# Design review: a minibinder for a Burkholderia Hpt domain-containing protein

The surface this binder covers is a mostly helical face of an Hpt domain-containing protein from the Burkholderia cepacia complex. Two adjacent glycines leave a stretch of helix exposed near a leucine and a valine, while a histidine, arginines and a neighboring loop offer further contacts. The starting design, a minibinder of 77 residues, lays its β-strands across this face.

Target sequence: MLKPLSIETLDTALRRHAGRDAVSSGLMLERPSVAPAMTDEVRRTLHDATLHSLVAIRAALASGDADTLRIELHSMRGGFALAGDVEARDACASAEHAMRDGGPEALKRVWDSTEDAVRQALERLSTDDGPGSSKSGK

Starting binder sequence: SFYSVPDDYEKAKKMSPDEVVKFYTDKYGEPEVWTDDGDKYYRFYEGSSIMQIVVDDDGKTDIFLLTSNGLYPFMLN

The predicted pose of the binder on its target:
């Protein structure tokens, strides 16, 4: 999947034949190197877990269930960090920070923008931009 | 394998962040490491599964495990 100059320039994508992980140049210290794409099952699992979290947060905001709010925000932040969706991760982290500092009332002030970012990330997961996906159904 | 992460949890809760990272590096090899917005990330791979350790500025340490079976957070402190 790479076009660097060194050994990989020769299509030494021996890495591609053997399924080995390859280190992408320029990504070492700022973010992970090229990670293996999530499988369809793992991607679906993250998608479904995130939908569950959105439902749970909506109910917890209505009932004032602070413990559920904390748990679900933390889980979504971790899930998007795993997926490499920096925008959604950061939105969840900001909401988690608001919840930590000012409780459910502070979360409510940022919830509309947070939910929007999360739903955009769910759209990205559902679009399935992984390699080898050959779904034709819309 | 990452299936042992829940078994290690009580031991890991007693470790410092550096000890947790070293413990899992010894088990799974060198992680990919980066810092973002003050948090430090350590990512391990096993097949299609991903385990990630996140350490914040205060030393709060969490492990997230994503498999085909689910997303599992483990809060260590």
């Amino acid at each position: 999947m790479l076009k660097p100059l060194s050994i990989e320039t020769l299509d030494t994508a021996l890495r591609r034949h053997a399924g080995r992980d390859a280190v992408s140049s320029g990504l070492m210290l700022e973010r992970p190197s090229v990670a293996p794409a999530m499988t369809d099952e793992v991607r679906r699992t993250l998608h479904d877990a995130t939908l569950h979290s959105l439902v749970a947060i909506r109910a917890a905001l209505a009932s004032g269930d602070a413990d559920t709010l904390r748990i679900e925000l933390h889980s979504m932040r971790g899930g998007f960090a795993l997926a490499g969706d920096v925008e959604a991760r950061d939105a969840c982290a900001s909401a988690e920070h608001a919840m930590r500092d000012g409780g459910p009332e502070a979360l409510k002030r940022v919830w509309d923008s947070t939910e929007d970012a999360v739903r955009q990330a769910l759209e990205r997961l559902s679009t399935d931009d992984g390699p080898g996906s050959s779904k034709s159904g819309k | 394998s990452f299936y042992s992460v829940p078994d290690d949890y009580e031991k890991a809760k007693k470790m410092s962040p550096d000890e947790v990272v070293k413990f899992y590096t010894d088990k799974y090899g060198e992680p990919e490491v980066w810092t973002d917005d003050g948090d430090k990330y350590y990512r391990f791979y096993e097949g299609s599964s991903i385990m990630q350790i996140v350490v914040d500025d205060d030393g709060k340490t969490d492990i997230f495990l994503l498999t085909s079976n689910g997303l599992y957070p483990f809060m260590l402190n």

At the outset, binder residues I50, Q52 and L66 gather around target L82, and binder F64 and L71 cover target G78 and G79, respectively. Binder D62 forms a hydrogen bond with target H74, and binder D36 and D39 form salt bridges with target R89 and R77. All structures and binding outcomes here are computed, and none has been checked by experiment.

## Variant 1: D to G at position 62

Changing binder D62 to glycine is predicted to impair binding severely. The aspartate hydrogen-bonds to target H74, and without it the model cannot place the binder reliably. Glycine removes the hydrogen-bonding group and also tends to destabilize β-strands, so either effect could be responsible. The starting design remains the current lead.

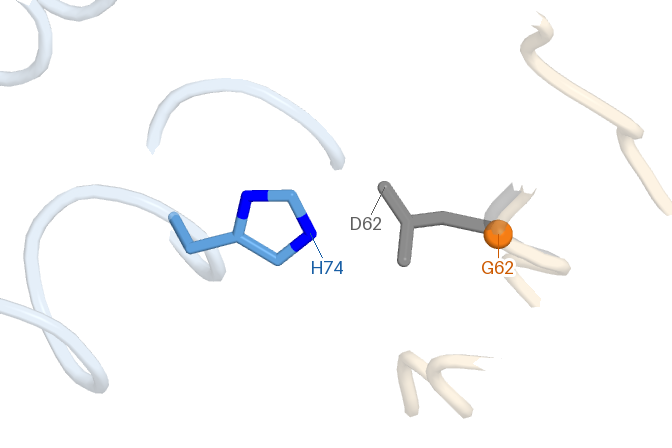
D to G at binder position 62 beside target H74, with the old side chain in gray, the new residue in orange and the target in blue. Here and below, any dashes link polar atoms that lie close in one sampled model; only those that persist from model to model count as bonds in the text.

## Variant 2: Q to D at position 52

With aspartate replacing Q52 in its third strand, the binder is predicted to bind far better. Both side chains rest against target L82, so that contact does not explain the gain. The binder shifts on the target, and the shorter side chain may let the sheet settle more favorably. This variant becomes the current lead, carrying D52 forward.

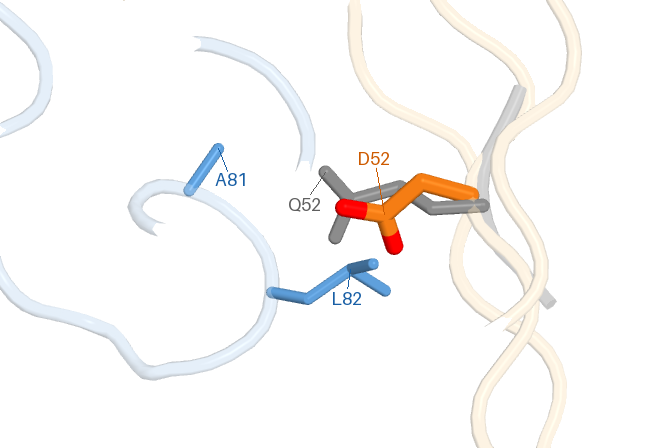
Q to D at binder position 52, with target A81 and L82.

## Variant 3: D to N at position 39, Y to G at position 45, T to Y at position 67

This triple mutant scores far below the current lead. Before the change, binder D39 only grazes target R77, binder Y45 has no stable partner, and binder T67 lightly meets target L14, V42 and T45. Afterward, no dependable arrangement emerges. Glycine may weaken the second strand, or the new tyrosine may crowd the interface, but the effects cannot be separated.

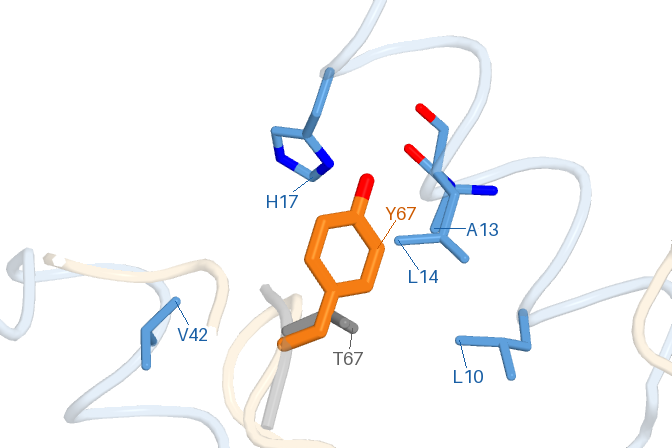
T to Y at binder position 67, with target L10, A13, L14, H17 and V42.

## Variant 4: Y to Q at position 45

Predicted binding is sharply reduced when binder Y45 becomes glutamine. The tyrosine has no lasting target contact in the current lead, whereas the glutamine lies against target P36 and the repositioned binder brings its F64 onto target L82. These added contacts do not account for the loss. Tyrosine suits β-strands well and may be supporting the binder's own sheet, and it stays.

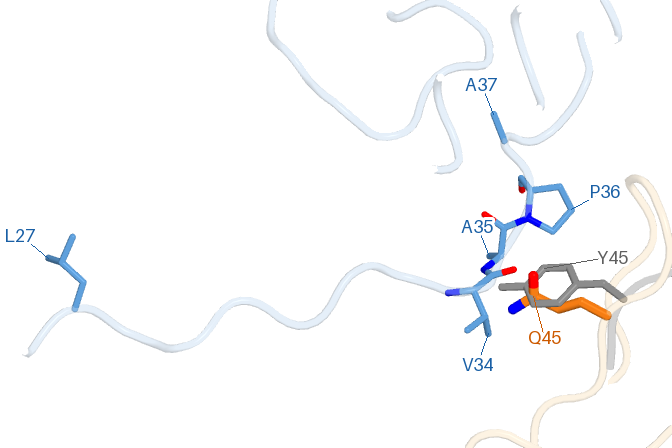
Y to Q at binder position 45, near target L27 and V34 through A37.

## Variant 5: E to L at position 46, F to Y at position 64, Y to F at position 72

Together, these mutations make the design much less likely to bind, by the model. Binder L46 brushes target V23, where the glutamate had no regular partner. Binder Y64 keeps the phenylalanine's contacts with target H74 and G78, adds a hydrogen bond to H74 and reaches L82. Binder position 72 moves from target L5 and L10 to H17.

As the binder shifts, its M15 meets target S6 and I7 and its V20 meets I7, while its S48 leaves target T39. The new contacts may reflect a less favorable placement overall, and none of the mutations is kept.

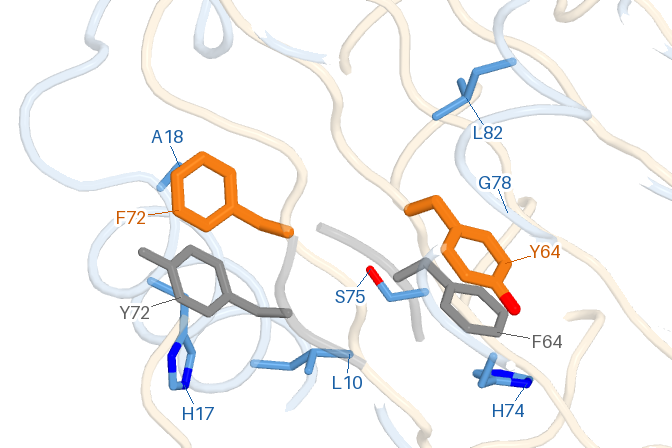
F to Y at binder position 64 and Y to F at position 72, with target L10, H17, H74, G78 and L82.

## Variant 6: Y to H at position 9, D to S at position 52, D to G at position 62

This combination is predicted to bind far worse. In the current lead, binder Y9 has no consistent target contact, but binder D52 sits against target L82, and binder D62 both touches and hydrogen-bonds to target H74. The variant has no trustworthy placement. Glycine at position 62 is a plausible cause, given its effect alone, though the other mutations may contribute.

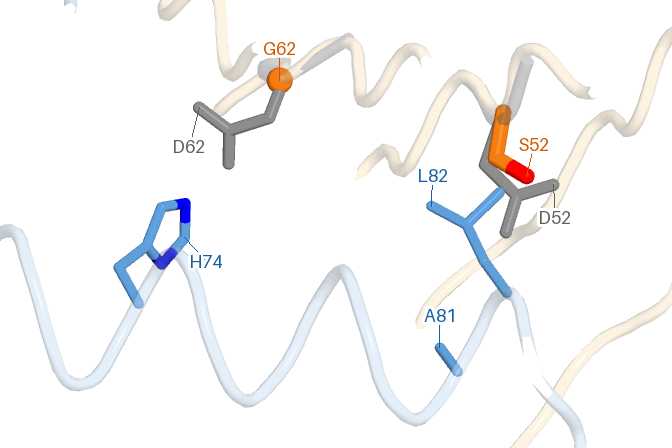
D to S at binder position 52 and D to G at position 62, with target H74, A81 and L82.

## Variant 7: S to L at position 1, M to L at position 75

Placing leucine at both positions greatly reduces predicted binding. Binder position 1 loses its faint contact with target A18, while binder L75 leans on target H74 as the methionine did. The binder moves, but these small contact changes leave the size of the drop unexplained. The current lead stands.

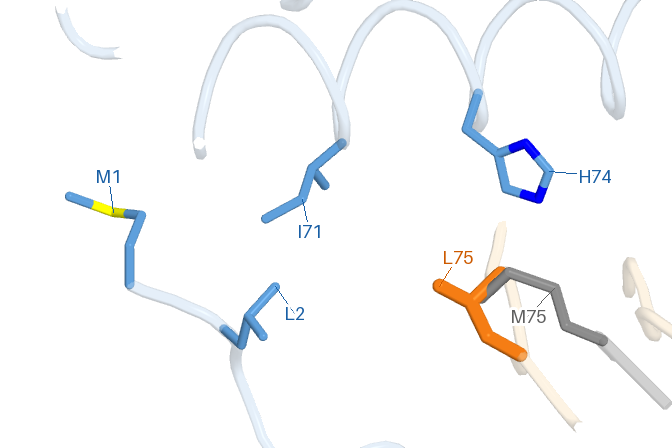
M to L at binder position 75, with target M1, L2, I71 and H74.

## Variant 8: Y to W at position 41, D to T at position 62, S to Y at position 68

The design with these three mutations scores far below the current lead. Beforehand, binder Y41 skims target A81 and R89, binder D62 bonds to target H74, and binder S68 touches target E41 while its backbone hydrogen-bonds to target T45. The variant cannot be positioned with confidence. Threonine may be a poor substitute for the carboxylate, and the bulkier residues may not fit, but no single cause is isolated.

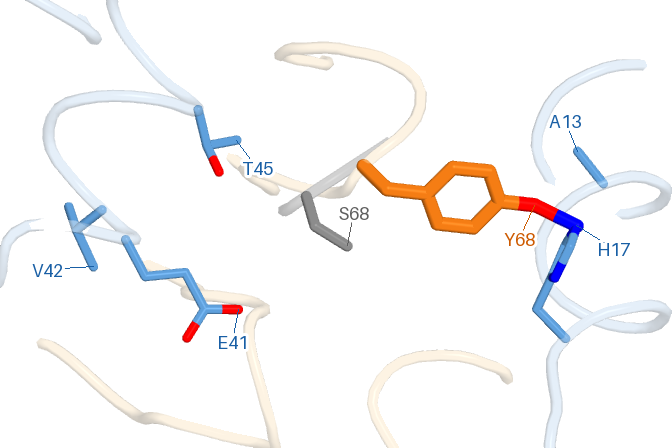
S to Y at binder position 68, with target A13, H17, E41, V42 and T45.

## Variant 9: Y to W at position 9

Tryptophan in place of Y9, in the binder's first helix, is predicted to impair binding. Unlike the tyrosine, which has no steady partner, it contacts target I7, L10 and D11. The binder also shifts, so accommodating the larger ring may compromise the fit elsewhere. Y9 is retained.

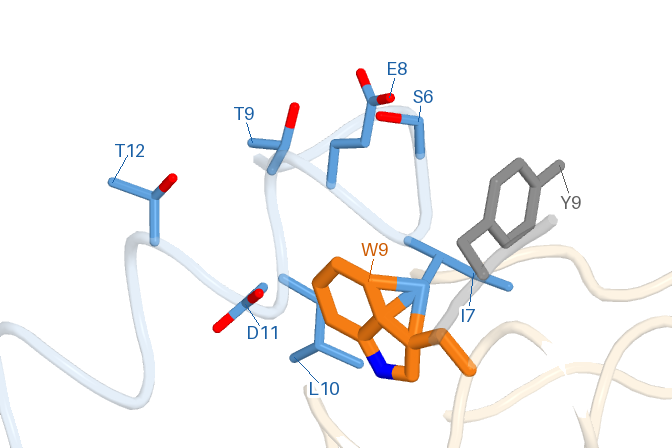
Y to W at binder position 9, alongside target S6 through T12.

## Variant 10: L to M at position 66, P to I at position 73

By the model, this pair leaves the design far less likely to bind. Binder L66 nestles among target V42, T45, L46 and L82, while binder P73 only just reaches target S75. With both replaced, the model finds no convincing complex. Branched leucine may fill that largely hydrophobic patch better than flexible methionine, although the isoleucine could also be responsible.

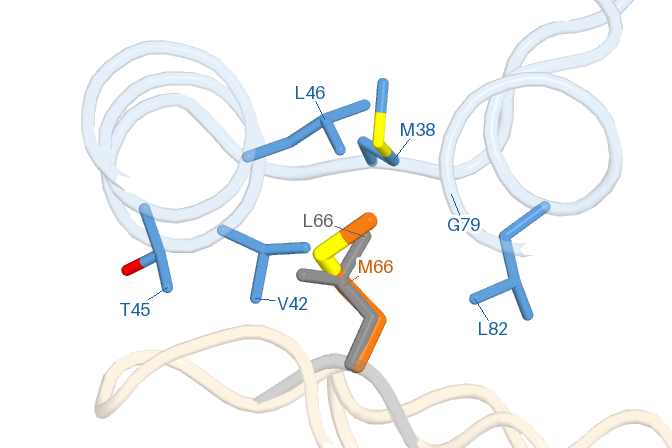
L to M at binder position 66, with target V42, T45, L46 and L82.

## Variant 11: S to G at position 48, L to I at position 71

Predicted binding falls steeply with these two mutations. Binder S48 rests on target T39 and binder L71 covers target G79 in the current lead, whereas the variant's contacts are too uncertain to describe. Isoleucine branches closer to the backbone and may cover the target's glycine less well. Alternatively, the new glycine may loosen the binder's loop.

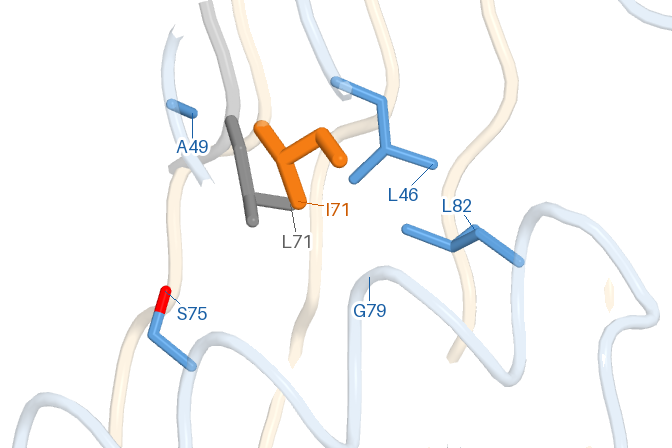
L to I at binder position 71, with target L46, A49, S75, G79 and L82.

## Variant 12: D to G at position 39, F to L at position 64, P to G at position 73

This set is predicted to bind much worse. It replaces the ring of binder F64, which spans target H74 and G78, along with binder D39 and P73, which make glancing contacts with target R77 and S75. No reliable placement results. A flat ring plausibly suits the exposed helix better than leucine, but two new glycines could also destabilize the sheet.

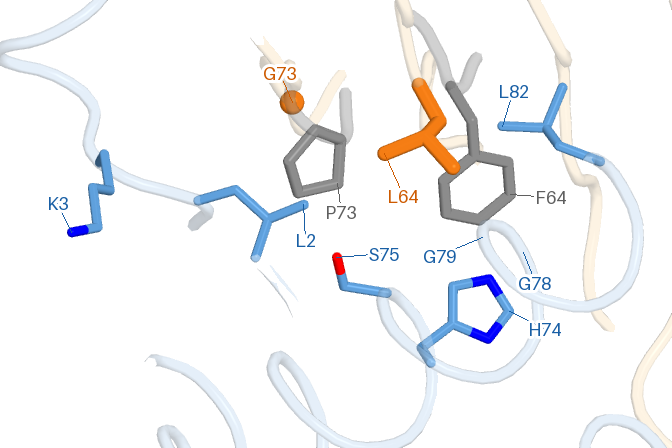
F to L at binder position 64 and P to G at position 73, with target H74, S75, G78 and L82.

## Variant 13: D to K at position 37, P to L at position 73

These two mutations are predicted to improve binding. Binder D37 has no stable target contact, while K37 forms a salt bridge with target D90, despite lying near the like charge of target R89. Binder position 73 exchanges a light touch on target S75 for firmer contact with target H74, and the binder shifts.

Either mutation could drive the gain, and replacing proline also frees a backbone NH for hydrogen bonding. K37 and L73 join D52 in the current lead.

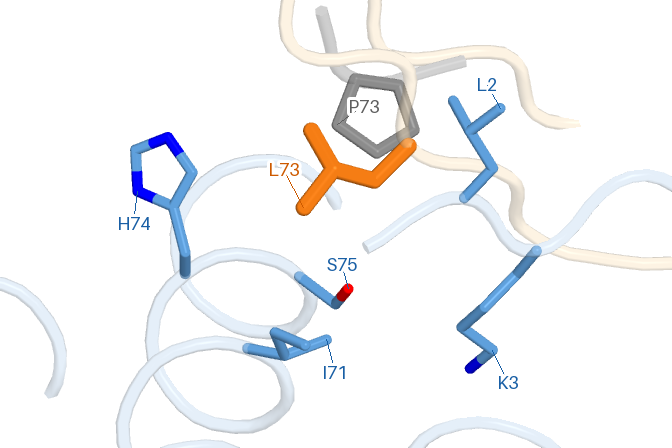
P to L at binder position 73, with target L2, K3, I71, H74 and S75.

## Variant 14: N to E at position 69

Predicted binding is essentially unchanged when binder N69 becomes glutamate. This loop position grazes target T45 in both designs, and the glutamate also approaches target R16 without forming a salt bridge. A shift brings binder L65 against target L14 and binder T67 against target H17, with no evident net benefit. The mutation is not carried forward.

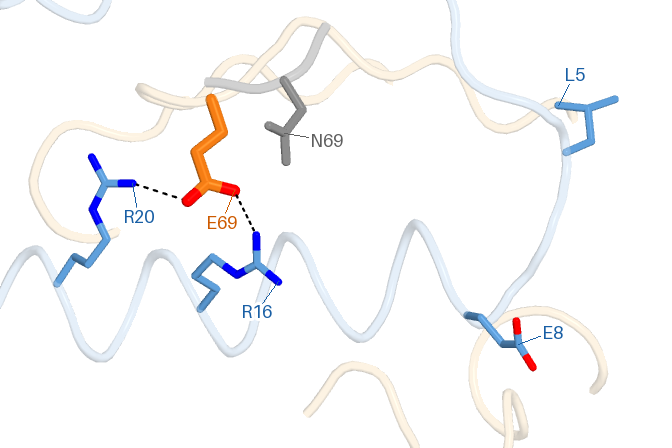
N to E at binder position 69, with target L5, E8, R16 and R20.

## Variant 15: E to L at position 30

With leucine replacing binder E30, the design scores about level with the current lead. A marginal contact with target L27 gives way to packing against target A22 as the binder moves. This small hydrophobic contact from a binder loop appears to add little, and E30 stays.

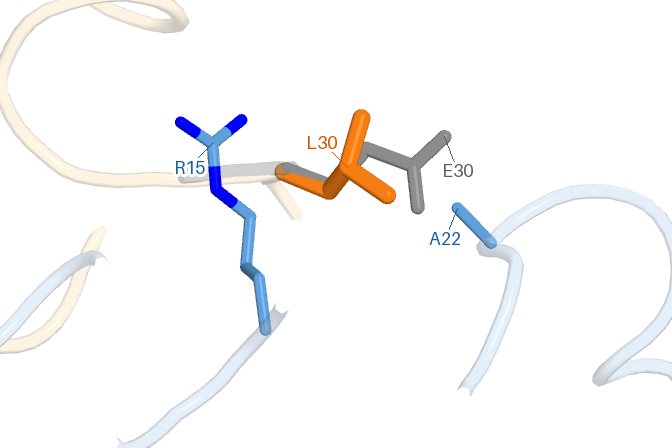
E to L at binder position 30, with target R15 and A22.

## Variant 16: Y to N at position 3, F to W at position 64

This double mutant is about as likely to bind as the current lead, by the model. Binder position 3 has no persistent target contact either way. Binder W64 still covers target H74 and G78, adds S75 and L82, and hydrogen-bonds to the backbone of H74 and S75. In the shifted complex, binder L73 also meets target S75. A larger ring seems tolerable in this pairing, but neither mutation is adopted.

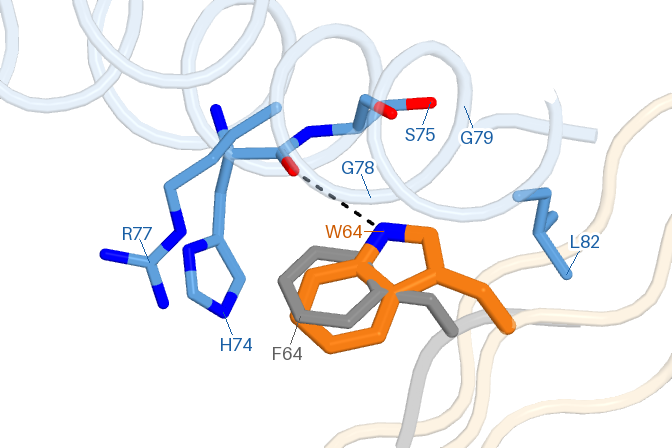
F to W at binder position 64, with target H74, S75, G78 and L82.

## Variant 17: S to A at position 68, Y to L at position 72, M to E at position 75

Predicted binding is improved by these three mutations. Binder A68 preserves the serine's contact with target E41 and its backbone hydrogen bond to target T45, which needs no hydroxyl on the binder. Binder L72 settles against target P4, whereas the tyrosine only brushed target K3.

Binder E75 gives up the methionine's contact with target H74, forms a salt bridge with target R70, and lies against target M1, backbone bonded to backbone. The binder shifts, and the charge pairing and closer hold on the target's N-terminus may both help. All three mutations enter the current lead.

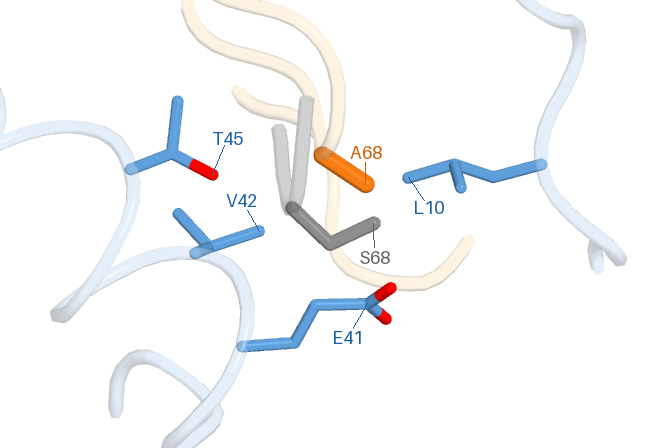
S to A at binder position 68, with target L10, E41, V42 and T45.

## The resulting design

Variant 17 is the best design overall, with a confidently modeled interface and predicted binding far better than at the start. Its new residues are K37, D52, A68, L72, L73 and E75.

Final binder sequence: SFYSVPDDYEKAKKMSPDEVVKFYTDKYGEPEVWTDKGDKYYRFYEGSSIMDIVVDDDGKTDIFLLTANGLLLFELN

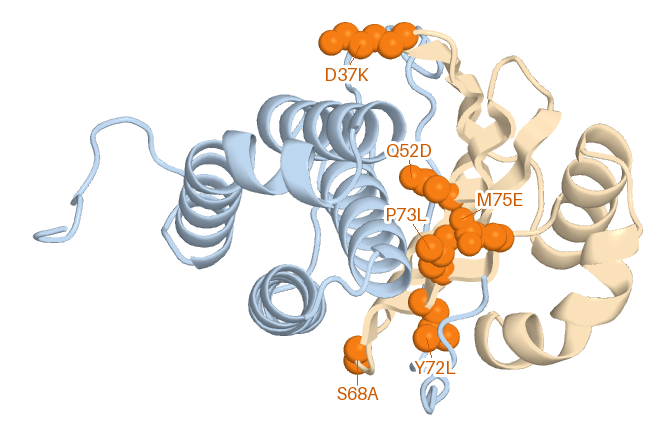
The whole final complex, with the target in pale blue, the binder in pale orange and side chains that differ from the start as orange spheres.

## What this target wants from a binder

The predictions favor a sheet with a hydrophobic center: a flat aromatic ring at binder position 64 over target H74 and G78, leucine at 66 against target V42, T45 and L46, and leucine at 71 over target G79. Binder I50 and R43 flank target L82. Single mutations give the clearest support to two binder aspartates, D52 beside target L82 and D62 bonded to target H74.

Around that center, the favored design pairs binder D36, K37 and E75 with target R89, D90 and R70, respectively. It keeps binder position 68 small and runs binder residues 72 through 75 along the target's N-terminus, with backbone hydrogen bonds from L73 to target K3 and from E75 to target M1. The mutations here come in groups, so their individual value is uncertain.

The predictions argue against glycine at binder position 62, glutamine at 45 and tryptophan at 9. Grouped mutations also suggest caution with other glycines in the strands and with even conservative replacements of binder L66 and L71. Extra contacts alone are a poor guide, since several variants gain them while predicted binding stays level or falls.